# Mutations in an antibody Fv against a glutaredoxin domain-containing protein

The target is a glutaredoxin domain-containing protein from Bacillota: MEKKVVVYSSESCMYCKQAKEFLKENNIPYVEKNVSTDMEARKELMAKGHMGVPVIYVDDVEMVGFDKPKLKELLGL

Starting Fv, numbered sequentially along each chain: VH: QVQLQQSGAELVKPGASVKISCKASGVTVTRYIINWVKQRPGKGLEWIGQIDPENGDTNYNGKFKGKATLTADKSSSTAYMQLSSLSSEDSAVYFCARDLDESYINAAAYWGQGTSVTVSS VL: DIQMTQTTSSLSASLGDRVTISCRASQDLLFMLNWYQQKPDGTVKLLIYYILLLHSGVPSRFSGSGSGTDYSLTISNLEQEDIATYFCQQTLGEPFTFGGGTKLEIK

Here is the predicted structure of the unmutated complex.
């Protein structure tokens, strides 16, 4: 029931804004790792082989980009 | 291959409005973001704003709020920019440009040919 | 707004030269820096994104480098088709500002 959600984002990302709005609208707590302001977040993301944002984790499941139907499914919504 | 075809040149009087179209073709991805860019003669490039045609979400450069209005028609794969209350400072070439595929990278990979707008009395 | 400065507005070089175009930002951009080429006929192409990644179809003689506030575009072995104006752009924060451009000409 309580899923751990982590969002890698940037300041200039429309899809990141949309993903965060979706999570807030559904009262899903999440940790944001903003690569625009957090060098360690940038290093983590690059080490995972990702060049762009958002990258979203629901527990250990990785979602590249914002796929609303898939995120709903992962969250049990 | 992705192509963006813009509407033709406009010669208009001060105070008028114009609406520039940007039609995307050759697109195999279902979602993309369209940016709009202004270039005055002999000048650099200015980012006007961007639109997500899927849902109409927009972001504007504050300098262009009230001047530019971005809309899109998803069914025709066409984005639009309306420029209102035209003055000589609005005379420029206007580009539309699509972000790199999958749209989670802010880099304008595909550009239209540009639309010249000339405002004269 | 984040300011982008290209102090060299025009540059002349010979065919076969190695050319470096500079771009300075008013703050650290992390990795959010693009380069564009505008040909004399007005057409615009993306060359490089994320400081150093070549867009598909861009010749390998183009390369990008830099960090913090200082960035460069390098063209090795200059060719006639490289006559163009080159713009840097930051995408760290809205509005996504461009440098003033550097016009490259062949001697």
């Amino acid at each position: 029931m309580e899923k751990k959600v982590v969002v890698y984002s940037s300041e200039s990302c429309m899809y990141c804004k949309q993903a965060k709005e979706f999570l807030k609208e559904n009262n899903i707590p999440y940790v944001e790792k903003n690569v625009s302001t957090d060098m360690e977040a940038r290093k983590e993301l690059m080490a995972k082989g990702h060049m762009g944002v958002p990258v979203i984790y629901v527990d250990d499941v990785e979602m590249v980009g914002f796929d609303k139907p898939k995120l709903k499914e992962l969250l049990g919504l | 291959q992705v192509q963006l075809q813009q509407s033709g040149a406009e010669l208009v009087k001060p105070g008028a409005s114009v609406k520039i179209s940007c039609k995307a073709s050759g697109v195999t991805v279902t979602r993309y973001i369209i940016n709009w860019v202004k270039q005055r003669p002999g000048k650099g490039l200015e980012w006007i704003g961007q639109i997500d045609p899927e849902n109409g979400d927009t972001n504007y450069n504050g300098k262009f709020k009230g001047k530019a209005t971005l809309t899109a028609d998803k069914s025709s794969s066409t984005a639009y920019m309306q420029l209102s209350s035209l003055s000589s400072e609005d005379s420029a070439v206007y580009f539309c440009a699509r972000d790199l595929d999958e749209s989670y990278i802010n880099a304008a990979a595909y550009w239209g040919q540009g639309t010249s707008v000339t405002v004269s009395s | 707004d984040i300011q982008m400065t290209q102090t060299t507005s025009s540059l002349s070089a010979s065919l076969g030269d190695r050319v470096t175009i500079s771009c300075r930002a008013s703050q650290d951009l992390l990795f959010m820096l693009n380069w564009y080429q505008q040909k004399p006929d007005g057409t615009v192409k993306l060359l490089i994104y994320y400081i150093l990644l070549l867009h598909s179809g861009v010749p390998s003689r183009f390369s990008g480098s830099g960090s913090g506030t200082d960035y460069s575009l390098t063209i090795s072995n200059l060719e006639q088709e490289d006559i163009a104006t080159y713009f840097c752009q930051q995408t760290l924060g809205e509005p996504f500002t461009f440098g003033g451009g550097t016009k490259l000409e062949i001697k």

All structures and mutation outcomes described here are computed predictions, not measurements.

Variant 1. Heavy-chain N59W and Y104I replace an asparagine lying against target M14 and a tyrosine covering target G52, V53 and V64. This variant is predicted to bind far worse than the starting design, the first baseline. No reliable binding geometry emerges, so contacts cannot explain the loss.

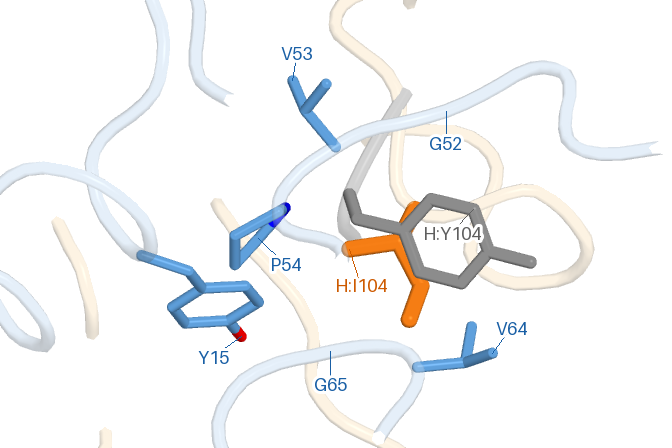
Heavy-chain Y104I overlaid on the baseline pose near target G52, V53 and V64, with the old side chain gray, the new one orange and target residues blue. Throughout, dashed lines are the polar contacts of just the one model drawn; the discussion ignores those that don't recur across predictions.

Variant 2. Heavy-chain R31L and Q50L alter contacts with target Y15, Q18 and M14, while light-chain F31H and L53V alter those with target V35, R42 and M51. Once these mutations are made, the modelled interaction is severely undermined. The pose is uncertain, though leucine cannot keep the arginine's hydrogen bond to Q18, which may contribute.

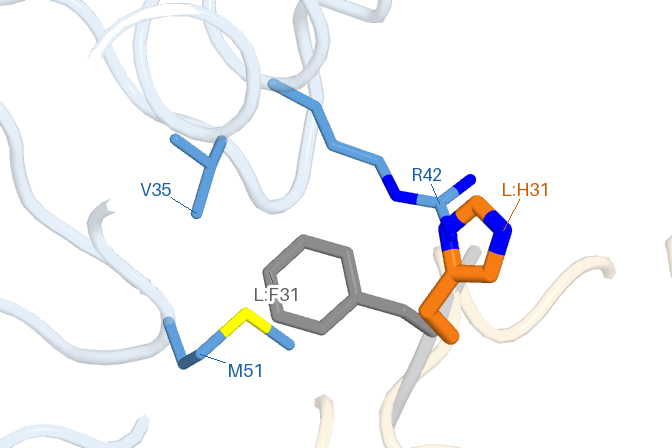
Light-chain F31H overlaid on the baseline pose near target V35, R42 and M51.

Variant 3. Heavy-chain D52E and light-chain Y50R change residues that hydrogen-bond to target Q18 and the M51 backbone, respectively. Per the model, the pair probably leaves affinity about the same, and it is not kept. Both replacements retain those bonds, which may explain the tolerance.

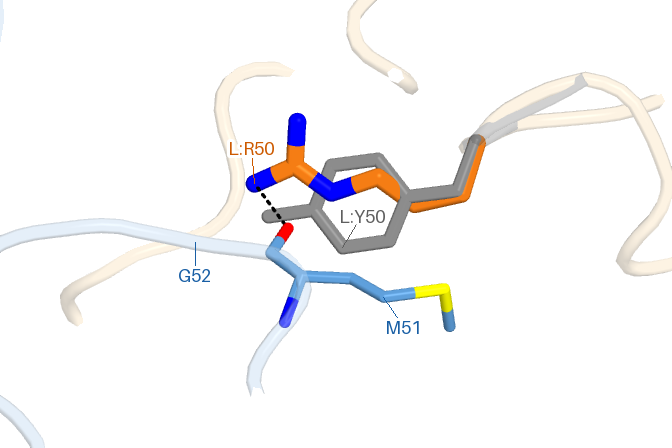
Light-chain Y50R beside target M51 and G52, with the baseline overlaid on the new pose.

Variant 4. Heavy-chain N55L and N59G remove one asparagine that grazes target Q18 and another resting on M14. The complex is expected to form about as readily, so the baseline stands. The leucine's closer packing on Q18 may offset reduced contact with target M14 and M51 and a lost salt bridge to K17.

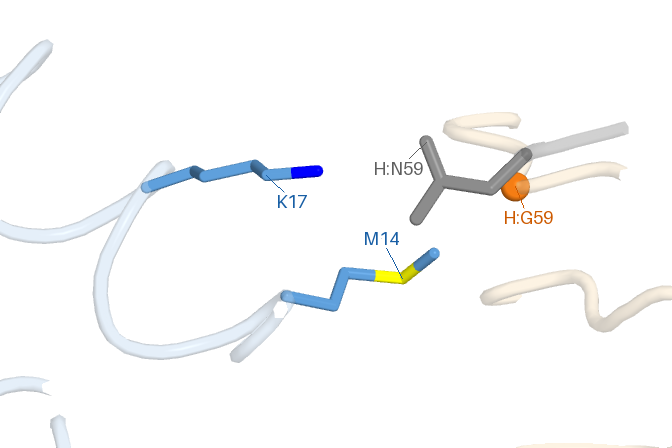
Heavy-chain N59G beside target M14 and K17.

Variant 5. Heavy-chain S103N and Y104G replace a serine skimming target Y15 and the tyrosine over G52, V53 and V64. The variant performs like the baseline in prediction and is not adopted. Glycine makes little contact, while the asparagine settles against target G65. Either the tyrosine ring is dispensable or the new contact compensates.

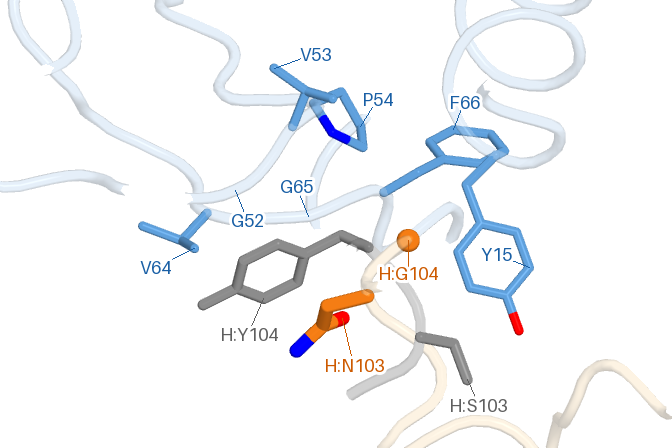
Heavy-chain Y104G and S103N near target Y15, V53, V64 and G65.

Variant 6. Heavy-chain D57N neutralizes a hydrogen-bond partner of target Q18, and light-chain L53W enlarges a residue touching target M51. Predicted affinity is compromised. The binder cannot be placed reliably, leaving lost charge and added bulk both possible causes.

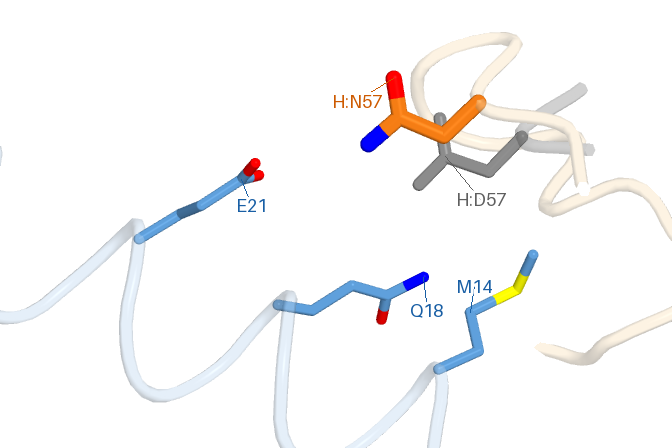
Heavy-chain D57N near target M14, Q18 and E21.

Variant 7. Heavy-chain I33L reshapes a contact with target M14 and Y15. It comes with heavy-chain N55D and light-chain M32F and T91I, at positions that only brush the target around Q18, V35 and S12, respectively. This variant is predicted to bind worse. Without a dependable pose, the cause is unresolved.

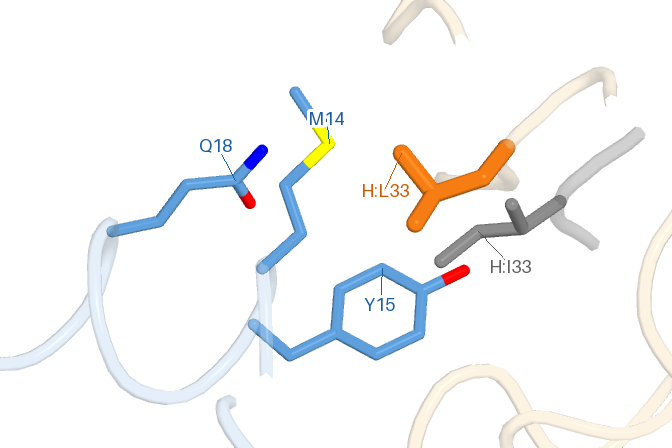
Heavy-chain I33L near target M14, Y15 and Q18.

Variant 8. Heavy-chain D52T and D57S replace both aspartates that hydrogen-bond to target Q18. With these mutations, the computed interaction is greatly weakened. No trustworthy pose results, but short, neutral hydroxyl side chains may hold the glutamine amide less well than carboxylates do.

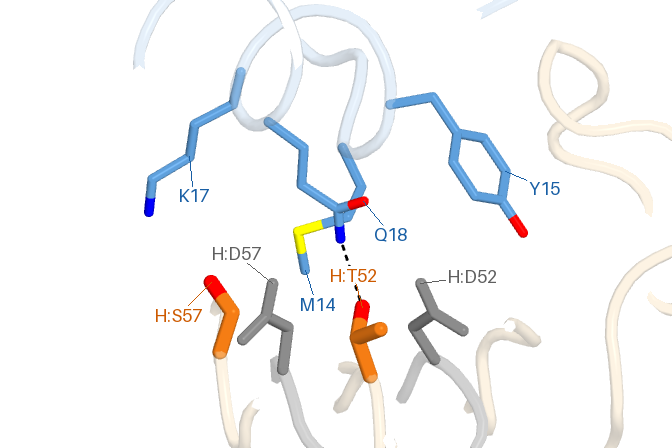
Heavy-chain D52T and D57S near target M14, K17 and Q18.

Variant 9. Light-chain M32T and L92T replace a methionine lightly touching target S10, V35 and S36 and a leucine against S36. The model suggests that the pair lowers affinity. The new contacts are uncertain, although the smaller, more polar threonines might fill this region poorly.

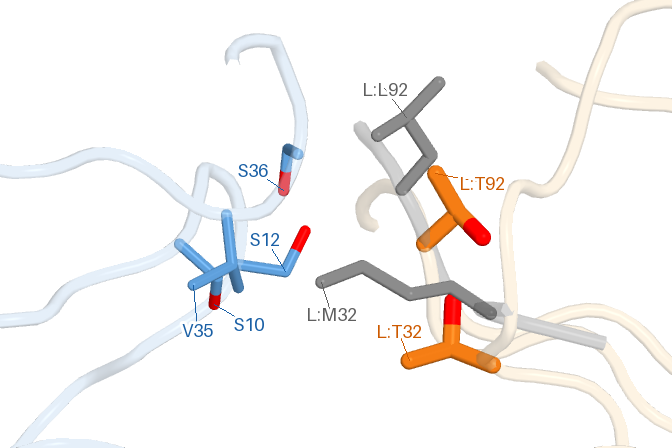
Light-chain L92T and M32T near target S10, S12, V35 and S36.

Variant 10. Heavy-chain E102P and I105P change CDR-H3 residues in marginal contact with target Y15 and G52, respectively. The complex is expected to form more readily, and this variant becomes the baseline. Both prolines meet Y15, and heavy-chain P105 also reaches target C13 and V53. Added nonpolar contact and a stiffer loop plausibly outweigh the loss of polar bonds to target K17 and M51.

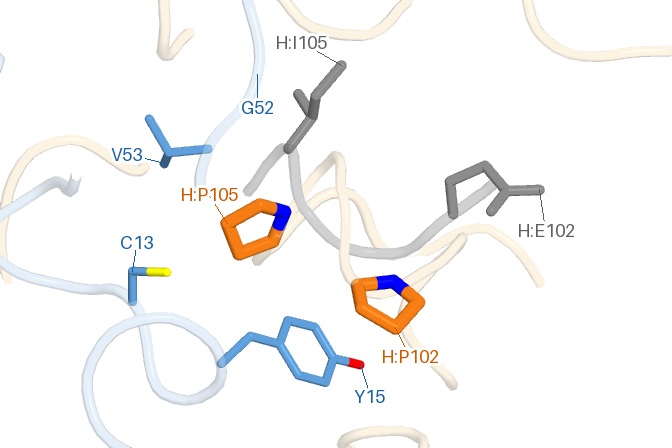
Heavy-chain I105P and E102P near target C13, Y15, G52 and V53.

Variant 11. Heavy-chain I33Q changes a residue set against target M14 and Y15, and light-chain D28F one just within reach of target R42. The variant underperforms the new baseline in prediction. Glutamine keeps the isoleucine's contacts, while phenylalanine finds no stable partner. A polar amide may suit that hydrophobic patch less well, or removing a negative charge near R42 may be costly.

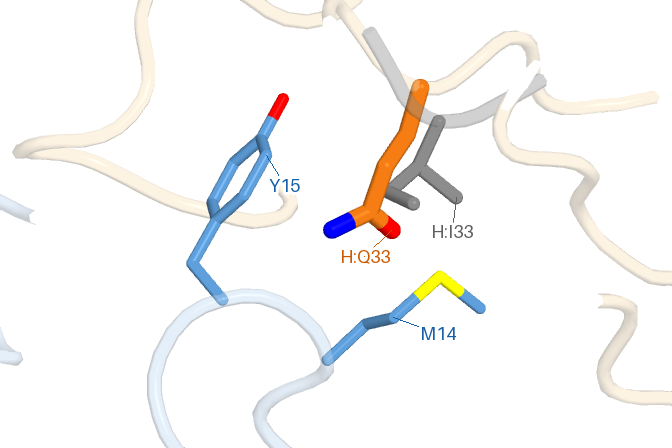
Heavy-chain I33Q beside target M14 and Y15.

Variant 12. Light-chain L30F and G93Y replace a leucine against target S36 and R42 and a glycine grazing S12. Predicted affinity is greatly improved, and both mutations enter the baseline. The phenylalanine spans target V35, R42, L45 and M46, while the tyrosine lies against E11 and S36 and hydrogen-bonds to the S36 backbone. The rings probably bury surface that the smaller residues cannot reach, though their contributions are not separated.

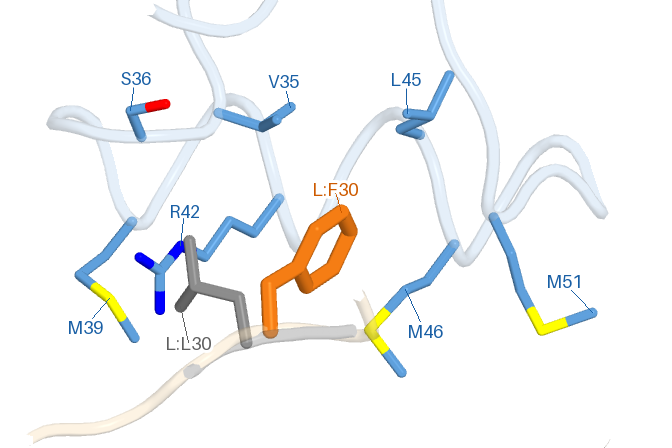
Light-chain L30F near target V35, R42, L45 and M46.

Variant 13. Heavy-chain I33L, at target M14 and Y15, is combined with light-chain M32F, at target S10, and light-chain E94D and F96W, both at target S12. This variant is predicted to bind better and becomes the baseline. Leucine keeps its partners, and phenylalanine reaches target V35 and V53. Aspartate and tryptophan both hydrogen-bond to S12, perhaps outweighing repulsion between the aspartate and target E11. The first two mutations also appear in variant 7, so that loss likely depends on the accompanying residues.

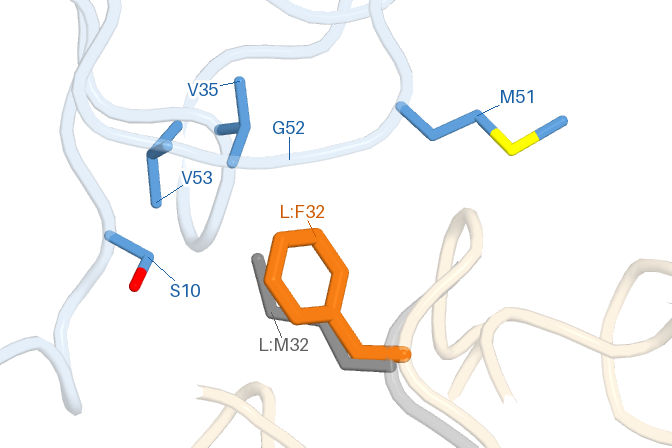
Light-chain M32F near target S10, V35 and V53.

Variant 14. Heavy-chain N55D and S103P change peripheral residues, heavy-chain Y104R removes a tyrosine now hydrogen-bonded to target H50, and heavy-chain P105S removes a proline against target Y15. Per the model, affinity probably changes little, and the baseline stays. The new proline forms a backbone hydrogen bond with target F66 and the arginine lies along G52 to P54, V64 and G65, possibly balancing the serine's looser contact with Y15.

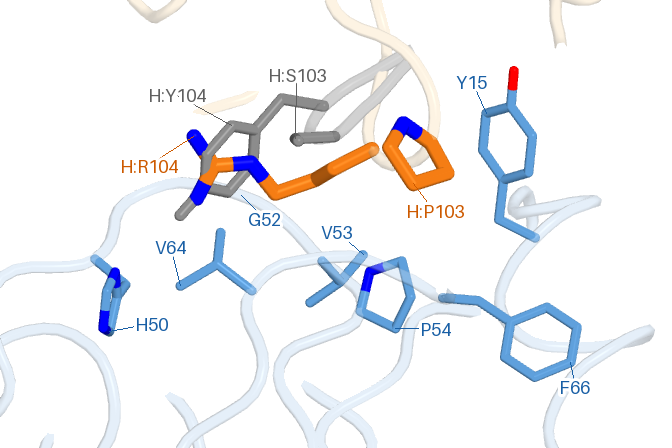
Heavy-chain Y104R and S103P near target H50, G52, V64 and F66.

Variant 15. Heavy-chain Q50M changes a contact with target M14, and light-chain Y50R one with target M51 and G52. The complex is expected to form about as readily, and neither mutation is kept. Methionine still meets M14, and arginine lies against M51 and bonds to its backbone, suggesting that both are adequate substitutes.

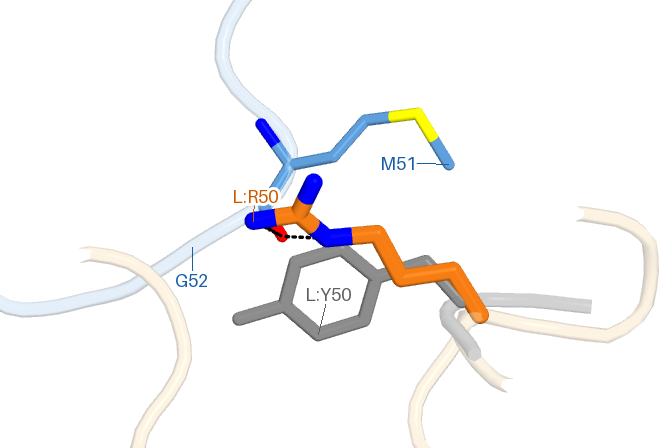
Light-chain Y50R beside target M51 and G52.

Variant 16. Heavy-chain N59S alters a slight contact with target S12 and M14, while light-chain F30N, F32G and L92M replace residues clustered around target V35. The variant falls far below the baseline in prediction. Light-chain N30 hydrogen-bonds to the target but no longer covers L45 or M46, light-chain G32 has no lasting contact, and light-chain M92 stays on target S36. The new polar bonds apparently cannot replace the aromatic packing.

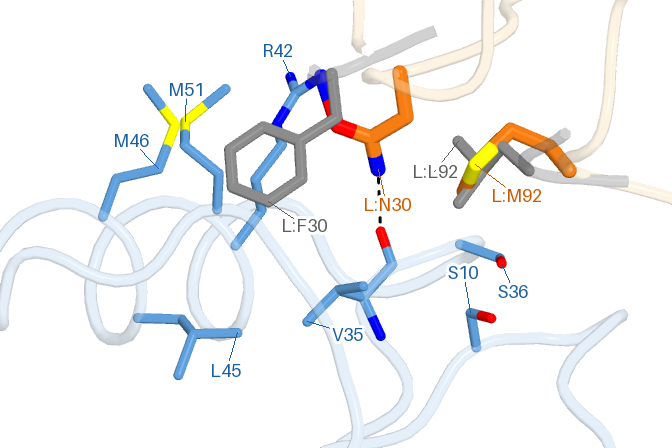
Light-chain F30N and L92M near target V35, S36, R42, L45 and M46.

Variant 17. Heavy-chain N55D and S103N change residues that skim target Q18 and the surface around V64, respectively. Predicted affinity is essentially unaltered, and the baseline is retained. Both new side chains remain at the fringe, which probably explains the lack of effect.

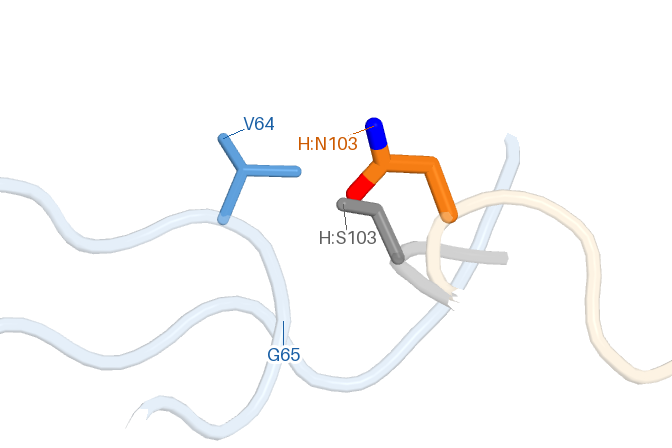
Heavy-chain S103N beside target V64 and G65.

The best design overall is variant 13, predicted to bind far better than the start, with a confidently modelled interface. It carries heavy-chain I33L, E102P and I105P and light-chain L30F, M32F, G93Y, E94D and F96W.

Final sequence: VH: QVQLQQSGAELVKPGASVKISCKASGVTVTRYLINWVKQRPGKGLEWIGQIDPENGDTNYNGKFKGKATLTADKSSSTAYMQLSSLSSEDSAVYFCARDLDPSYPNAAAYWGQGTSVTVSS VL: DIQMTQTTSSLSASLGDRVTISCRASQDLFFFLNWYQQKPDGTVKLLIYYILLLHSGVPSRFSGSGSGTDYSLTISNLEQEDIATYFCQQTLYDPWTFGGGTKLEIK

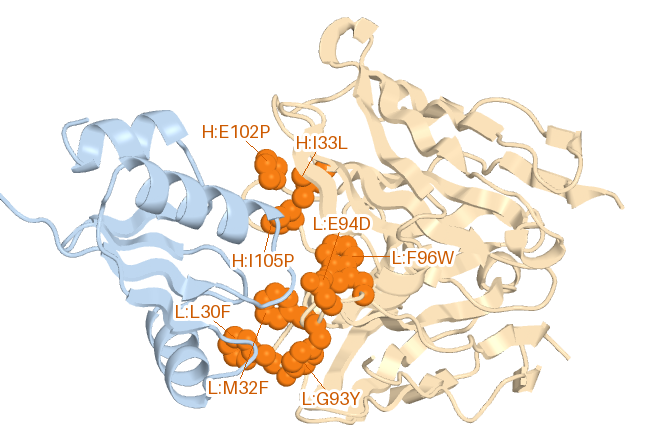
The final complex, with the target pale blue, the binder pale orange and side chains that differ from the start as orange spheres.

For this target, the predictions favor an aromatic light-chain surface, although every mutation is tested in combination. Phenylalanines at light-chain 30 and 32 cover target V35, L45, M46 and V53, and light-chain F31 covers target M46 and M51. Light-chain L92 and Y93 hold target S36, light-chain D94 and W96 hydrogen-bond to target S12, and light-chain D28 forms a salt bridge with target R42.

On the heavy chain, they favor an aliphatic residue at 33 against target M14 and Y15, carboxylates at 52 and 57 for target Q18, and the proline pair at 102 and 105. Heavy-chain 55 and 103 and light-chain 50 appear more permissive. Changes to avoid are small or polar replacements for the light-chain residues around target V35, and exchanging both Q18-binding carboxylates for short hydroxyl side chains.